# Editing an antibody Fv against a helix-turn-helix domain protein

The target was a helix-turn-helix domain protein, possibly a single domain of a longer chain, and the binder was an antibody Fv.

Target sequence: MKGEDKLSFPENLARLQTERGETNYRLAKEIDVSQTSIKNWKESVCRPHPRQVKKLAKHYGVTVDVLLKSSDGQ

Starting Fv: VH: QVQLQQWGAGLLKPSETLSLTCGVYGESSGYYLWSWVRQPPGKRLEWIGEIDNDGRTYYHPSLKSRVTISLDMSKNQFSLNLTSVTAADTAVYFCAREDLEEDPRLDPWGQGTLVTVSS VL: DIQMTQSPSFVSASVGDRVTITCRASQGISDDLAWYQQKPGKAPKLVIYAADKLESGVPSRFSGSGSGTEFTLTISSLQPEDFATYYCQHSKNSVSFGQGTKLEIK

Co-folded model of the target and the binder:
Amino acid sequence: MKGEDKLSFPENLARLQTERGETNYRLAKEIDVSQTSIKNWKESVCRPHPRQVKKLAKHYGVTVDVLLKSSDGQ
Amino acid sequence: QVQLQQWGAGLLKPSETLSLTCGVYGESSGYYLWSWVRQPPGKRLEWIGEIDNDGRTYYHPSLKSRVTISLDMSKNQFSLNLTSVTAADTAVYFCAREDLEEDPRLDPWGQGTLVTVSS
Amino acid sequence: DIQMTQSPSFVSASVGDRVTITCRASQGISDDLAWYQQKPGKAPKLVIYAADKLESGVPSRFSGSGSGTEFTLTISSLQPEDFATYYCQHSKNSVSFGQGTKLEIK
Repeated sequence: MKGEDKLSFPENLARLQTERGETNYRLAKEIDVSQTSIKNWKESVCRPHPRQVKKLAKHYGVTVDVLLKSSDGQ
Repeated sequence: QVQLQQWGAGLLKPSETLSLTCGVYGESSGYYLWSWVRQPPGKRLEWIGEIDNDGRTYYHPSLKSRVTISLDMSKNQFSLNLTSVTAADTAVYFCAREDLEEDPRLDPWGQGTLVTVSS
Repeated sequence: DIQMTQSPSFVSASVGDRVTITCRASQGISDDLAWYQQKPGKAPKLVIYAADKLESGVPSRFSGSGSGTEFTLTISSLQPEDFATYYCQHSKNSVSFGQGTKLEIK
């Protein structure tokens, strides 16, 4: 099965969000997206646009690589 | 210190396909968007679209039925094809880069190519 | 998408004048705004990014300010080489430019 990098992004997003104790509502407001977008990203329904990934990275103070890649390497 | 240089034919007839290539020179590893922007004579800059390092493309809705942007990592080049051109497509065309790890901006830019579509 | 509207569209000023150009975004964009200078026949050149950060090599007479929806570019003492058209730019899922402000020297 392909897509381990895709699974890594939803898990990374969920982890960072949980570490901050923030709701989908709060995150959606902070990066100017819908709560549905955040739900769909975490459930792997769709991929965020690269600039939305950038906004998430800036919001959490991490690099784009931290969001997109697993630490477990392929 | 990345530099962009672009090339392609600058004179087209209606219905032909515009084809431009942008070469990327210098350090280029990282997370980037590779963009095409055009400027009709005397008018504002108009974003055409972009391609990311994974080959995903994003096009302006008004052009997406006619535009194709391609990336060739082995040659460090990306290209623009715009089909079925008309006089309205006459513009200076620029390639540009956005670094996804930095504050939003297009830098560097290619030198520009005037494309004229005869009426 | 976020529309970027510049004012004024045209400025005529003398060397030494202070010039201010405004850019308005149709939605809040925090400080994610860039300013470009473009001279005839040339590619745009980055002047300001992140609303107020001066690009390396750009003279300190250029400054930017603003956040949210209203932004300004200021040239504190206009020089002959500052004759150009200035564009603001923001991107979300697509790239948006203002319509430009053409700065001419009297």

The site ran from target Arg47 to Lys69, with Asp32 nearby. A loop holding Arg47, Pro48 and His49 led into a helix bearing Pro50, Arg51, Gln52, Lys54, Lys55 and Lys58. Beyond this basic stretch lay Thr63, Val64, Asp65 and Leu68.

All structures and binding outcomes here came from computation, not experiment. Numbering is sequential along each chain, with no antibody scheme applied, and binder residues are marked heavy or light. Each step made one edit to the template, meaning the best design up to that point.

## 1. Heavy Leu100 to phenylalanine

The first edit put phenylalanine in place of heavy Leu100, a CDR-H3 residue resting against target Pro50. The variant's affinity was estimated to be far lower than the template's, and the edit was dropped. No reliable complex emerged. Both side chains are nonpolar, so the larger, rigid ring probably did not fit the available space.

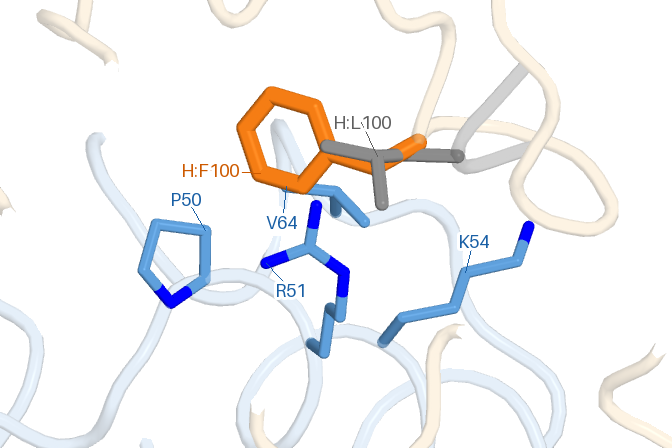
Phenylalanine (orange) in place of heavy Leu100 (gray), with target Pro50, Arg51, Lys54 and Val64 (blue). Throughout, dashed lines are the polar contacts of just the one model drawn; the text goes by what most predictions agree on, which may be fewer bonds.

## 2. Heavy Glu98 to glutamine

Glutamine went in place of heavy Glu98, which formed a salt bridge from CDR-H3 to target Arg51. The variant showed essentially unchanged predicted binding, and the template stayed. Glutamine still hydrogen-bonded to Arg51, suggesting that a neutral polar partner sufficed here. Heavy Tyr31 also traded target Asp65 for Pro50 and Val53, and heavy Leu33 lost touch with Arg51.

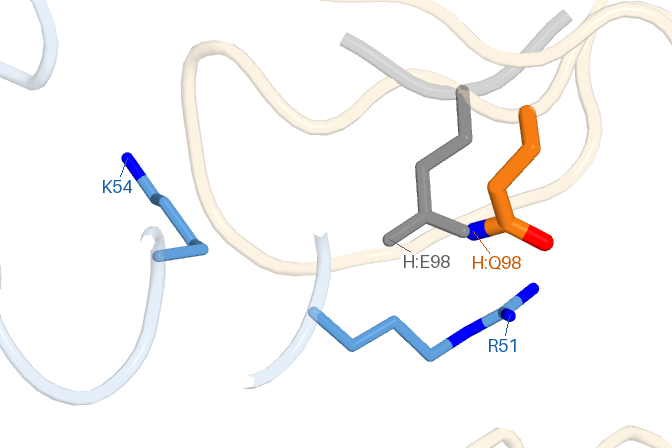
Glutamine in place of heavy Glu98, with target Arg51 and Lys54.

## 3. Heavy Glu101 to leucine

This step tried leucine in place of heavy Glu101 in CDR-H3, which touched target Val64 and hydrogen-bonded to its backbone. The edit was predicted to leave complex formation about the same and was not kept. Leucine found no lasting partner, and heavy Tyr31 let go of target Asp65, while the backbone of light Lys92 gained a hydrogen bond to target Arg51. The glutamate's contacts appeared dispensable.

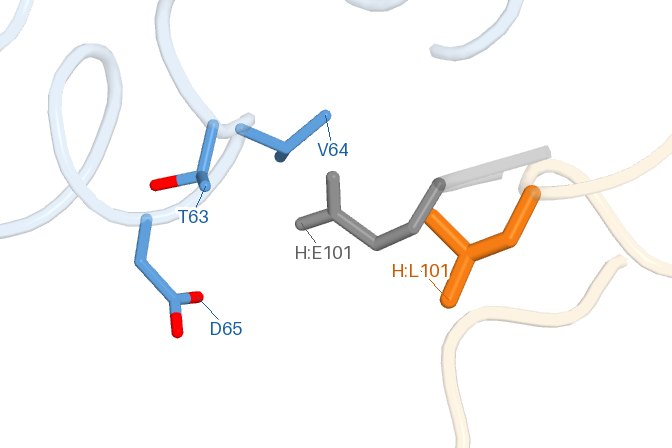
Leucine in place of heavy Glu101, with target Thr63, Val64 and Asp65.

## 4. Heavy Leu33 to phenylalanine

Phenylalanine was placed at heavy Leu33 in CDR-H1, where the leucine lay against target Pro50 and Arg51. For this binder, the edit was predicted to hinder binding severely, so leucine remained. The variant could not be placed on the target with confidence. As in step 1, an aromatic ring may have been too bulky for the space beside Pro50.

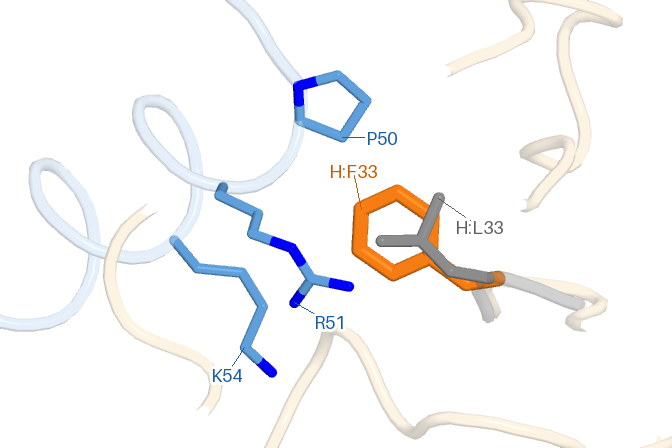
Phenylalanine in place of heavy Leu33, with target Pro50, Arg51 and Lys54.

## 5. Heavy Glu50 to valine

The edit was valine in place of heavy Glu50, a CDR-H2 residue that also formed a salt bridge with target Arg51. Affinity was estimated to be far below the template's, and the edit was discarded. No dependable binding mode was found. Valine is short and nonpolar, so it probably left the arginine's charged tip short of a partner.

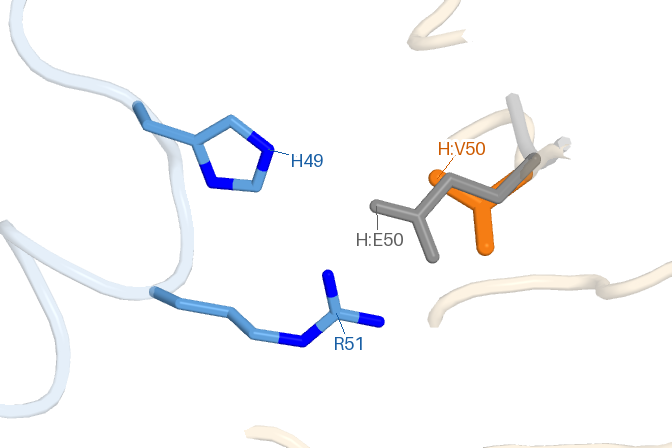
Valine in place of heavy Glu50, overlaid on the template's pose, with target His49 and Arg51.

## 6. Heavy Asp103 to tyrosine

Tyrosine went in place of heavy Asp103 in CDR-H3, which only grazed target Lys54 and Lys58. The variant showed reduced predicted binding and was set aside. Its position on the target was uncertain, and such faint contacts did not explain the loss. The aspartate may have attracted the lysines at a distance or helped shape its own loop.

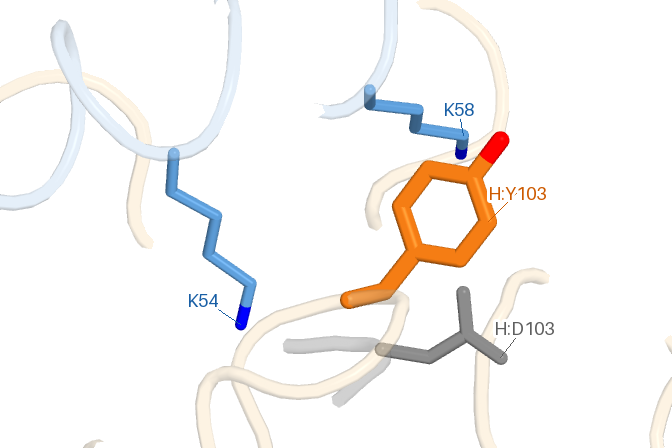
Tyrosine in place of heavy Asp103, overlaid on the template's pose, with target Lys54 and Lys58.

## 7. Heavy Leu100 to glutamate

This step put glutamate in place of heavy Leu100, the CDR-H3 neighbor of target Pro50. The edit was predicted to strongly disfavor complex formation and was dropped. No trustworthy complex resulted. Despite the basic residues nearby, a charge against the proline ring would probably be costly to bury. Together with step 1, this suggested a need for both nonpolar character and leucine's size.

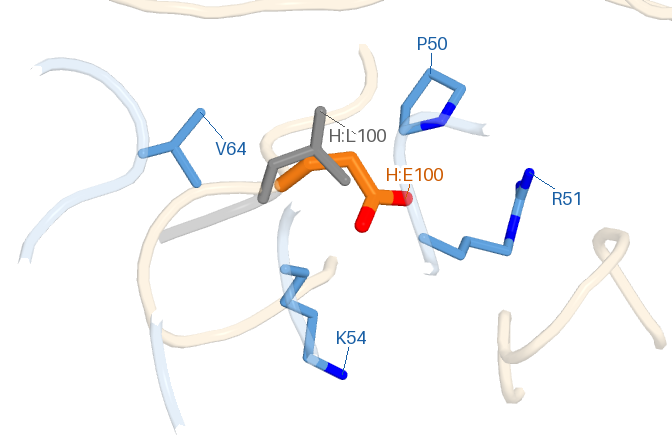
Glutamate in place of heavy Leu100, with target Pro50, Arg51, Lys54 and Val64.

## 8. Heavy Arg56 to aspartate

Aspartate was tried in place of heavy Arg56 in CDR-H2, which lay against target Arg47 despite their shared positive charge. For this binder, the edit was computed to be binding-neutral, and arginine stayed. Aspartate formed a salt bridge with Arg47. Meanwhile, heavy Tyr31 shifted from target Asp65 to Pro50 and Val53, and heavy Glu101 lost its hydrogen bond to target Val64. Those losses may have offset the better charge pairing.

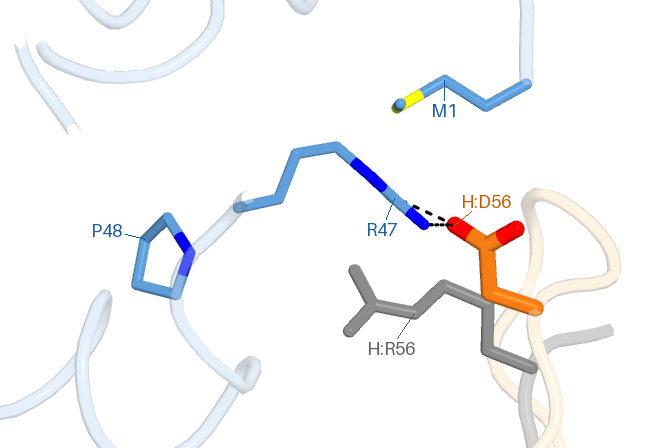
Aspartate in place of heavy Arg56, with target Met1, Arg47 and Pro48.

## 9. Heavy Tyr31 to aspartate

The edit placed aspartate at heavy Tyr31 in CDR-H1, whose side chain covered target Val64, Asp65 and Leu68 and hydrogen-bonded to Asp65. Estimated affinity was far lower than the template's, so tyrosine was retained. The variant had no well-defined fit. Aspartate probably left the two hydrophobic residues uncovered while bringing a like charge toward Asp65.

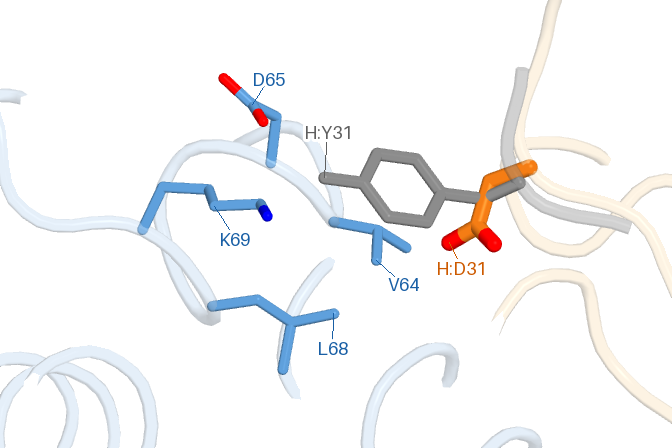
Aspartate in place of heavy Tyr31, overlaid on the template's pose, with target Val64, Asp65, Leu68 and Lys69.

## 10. Light Ser91 to glutamine

Glutamine went in place of light Ser91 in CDR-L3, which touched and hydrogen-bonded to target Arg51. The variant showed about the same modelled binding and was not adopted. Glutamine bonded to Arg51 through its backbone, so the longer side chain seemingly added little. Light Lys92 also came close to the similarly charged target Lys55.

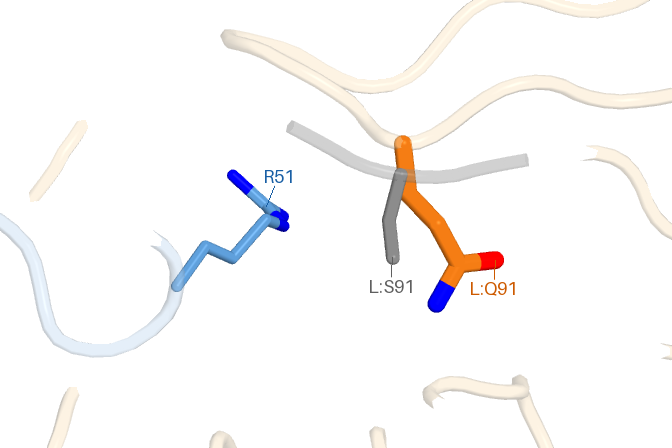
Glutamine in place of light Ser91, with target Arg51.

## 11. Heavy Tyr58 to methionine

This step put methionine in place of heavy Tyr58, a CDR-H2 residue lying against target His49 and Pro50. The edit was expected to disfavor complex formation heavily and was dropped. No convincing complex was obtained. Histidine and proline rings both sit well on aromatic faces, which a flexible methionine probably could not imitate.

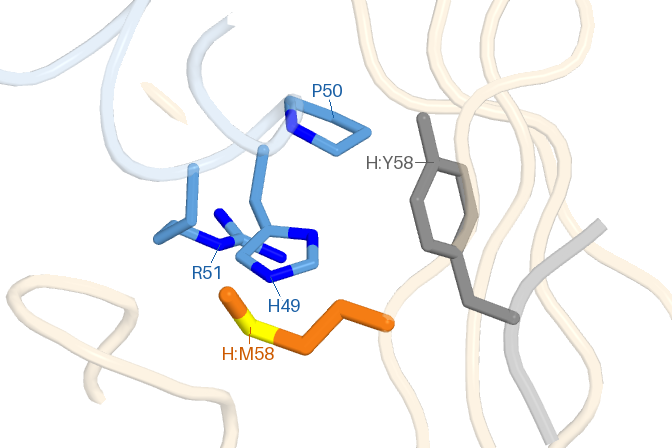
Methionine in place of heavy Tyr58, with target His49, Pro50 and Arg51.

## 12. Heavy Asp54 to glutamate

Glutamate was tried in place of heavy Asp54, which formed a salt bridge from CDR-H2 to target Arg47. For this binder, the edit was predicted to be binding-neutral, and the template stood. The salt bridge persisted, probably because the long, flexible arginine could accommodate either acid.

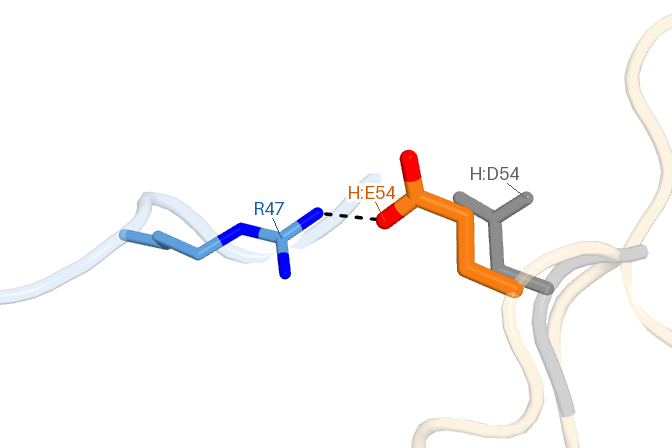
Glutamate in place of heavy Asp54, with target Arg47.

## 13. Light Lys92 to aspartate

The edit was aspartate in place of light Lys92 in CDR-L3, the salt-bridge partner of target Asp32. The variant's affinity was estimated to be higher than the template's, and it became the new template. The bridge disappeared, but the aspartate's backbone hydrogen-bonded to target Arg51, and heavy Glu101 gained a hydrogen bond to the backbone of target Asp65. A similar bond to Arg51 had accompanied no gain in step 3, so the likelier cause was a negative charge replacing a positive one near target Arg51 and Lys55.

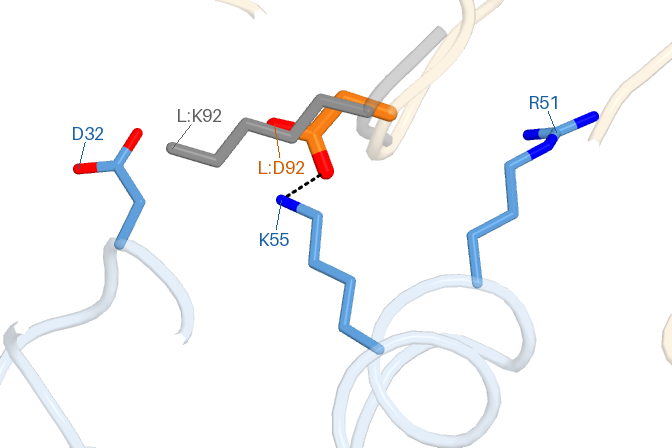
Aspartate in place of light Lys92, with target Asp32, Arg51 and Lys55.

## 14. Heavy Tyr58 to phenylalanine

Phenylalanine went in place of heavy Tyr58, the CDR-H2 ring against target His49 and Pro50. The variant showed improved predicted binding, and the edit joined light Asp92 in the template. The contacts were unchanged and so did not explain the gain. Read alongside step 11, the result suggested that the ring mattered, while the hydroxyl may have been a burden to bury.

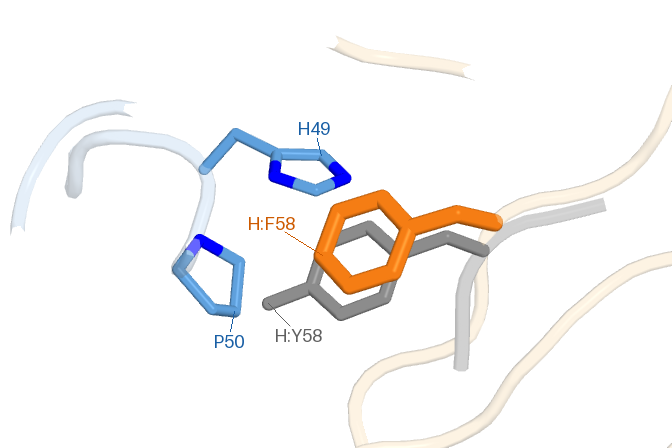
Phenylalanine in place of heavy Tyr58, with target His49 and Pro50.

## 15. Heavy Tyr31 to methionine

This step put methionine in place of heavy Tyr31, which spanned target Val64, Asp65 and Leu68 and hydrogen-bonded to Asp65. The edit was predicted to disfavor complex formation and was not kept. Methionine touched all three residues but lacked the hydrogen bond. That bond had vanished without a net penalty in steps 2, 3 and 8, so the broad ring may have mattered more. Nonpolar coverage probably explained why methionine's setback was milder than aspartate's.

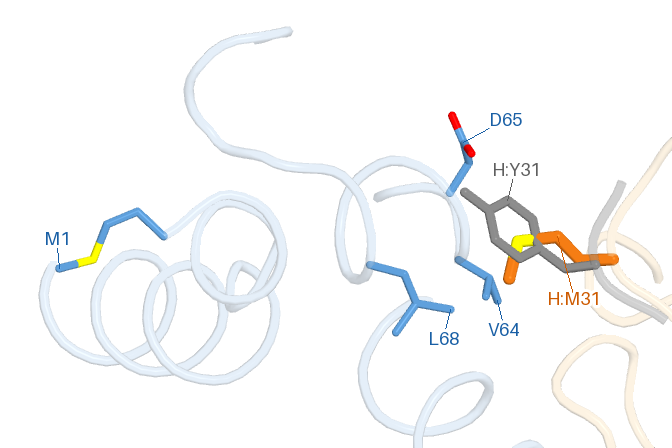
Methionine in place of heavy Tyr31, with target Met1, Val64, Asp65 and Leu68.

## 16. Light Asn93 to threonine

Threonine was tried in place of light Asn93 in CDR-L3, which touched target His49 and bonded to it through the backbone. For this binder, the edit was predicted to help binding and was carried into the template. Threonine kept both interactions and also reached target Gln52, while the backbone of heavy Glu101 gained a hydrogen bond to target Lys54. The branched side chain probably fitted more snugly and may have steadied the loop.

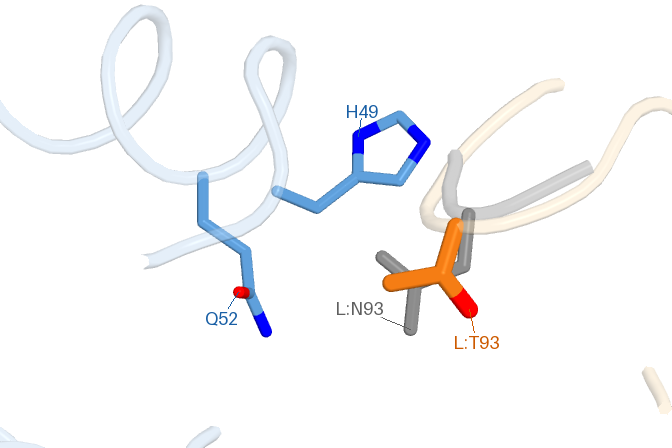
Threonine in place of light Asn93, with target His49 and Gln52.

## 17. Heavy Asp52 to tyrosine

The edit put tyrosine in place of heavy Asp52, a CDR-H2 residue touching target Pro50. Affinity was estimated to be close to the template's, and aspartate stayed. Tyrosine also touched Pro50, while heavy Glu101 lost its backbone bond to target Lys54. This side of the proline apparently had room for a ring but gained little from one.

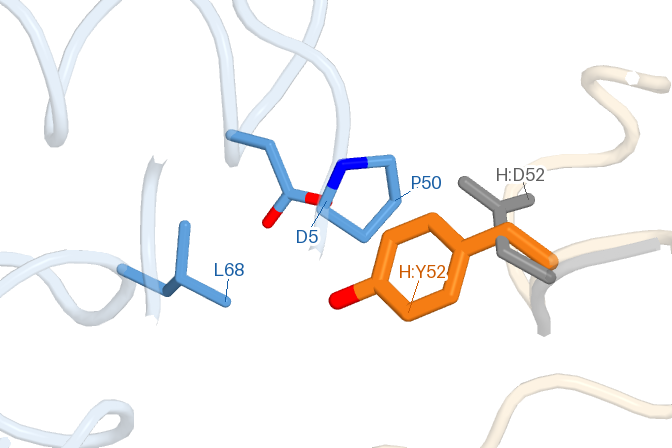
Tyrosine in place of heavy Asp52, with target Asp5, Pro50 and Leu68.

## The best design

The best design was the template from step 16, carrying light Asp92, heavy Phe58 and light Thr93. Its predicted binding was far better than that of the starting Fv, and its interface was modelled with confidence.

Final Fv: VH: QVQLQQWGAGLLKPSETLSLTCGVYGESSGYYLWSWVRQPPGKRLEWIGEIDNDGRTFYHPSLKSRVTISLDMSKNQFSLNLTSVTAADTAVYFCAREDLEEDPRLDPWGQGTLVTVSS VL: DIQMTQSPSFVSASVGDRVTITCRASQGISDDLAWYQQKPGKAPKLVIYAADKLESGVPSRFSGSGSGTEFTLTISSLQPEDFATYYCQHSDTSVSFGQGTKLEIK

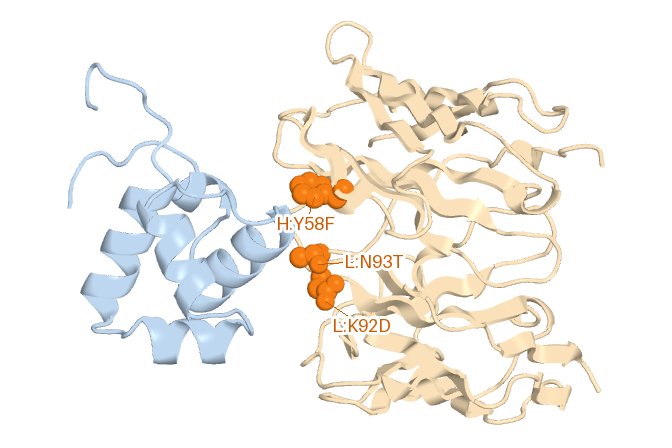
The final complex, with the target in pale blue, the binder in pale orange and side chains differing from the start as orange spheres.

## What the target wanted from a binder

The predictions favored a close nonpolar fit around target His49 and Pro50, with leucines at heavy 33 and 100 and an aromatic ring, preferably phenylalanine, at heavy 58. Tyrosine at heavy 31 best suited the target's Val64, Asp65 and Leu68 patch. Threonine at light 93 extended contact to target Gln52.

For target Arg51, they favored glutamate at heavy 50, a polar partner at heavy 98 and aspartate over lysine at light 92. Heavy 52, 54, 56 and 101 and light 91 tolerated the edits tried, and a new salt bridge to target Arg47 brought no predicted gain.

They argued against phenylalanine at either leucine position, acids at heavy 31 or 100, methionine for either interface ring, valine at heavy 50 and tyrosine at heavy 103. Although the site was basic, negative charge was best kept off its nonpolar patches.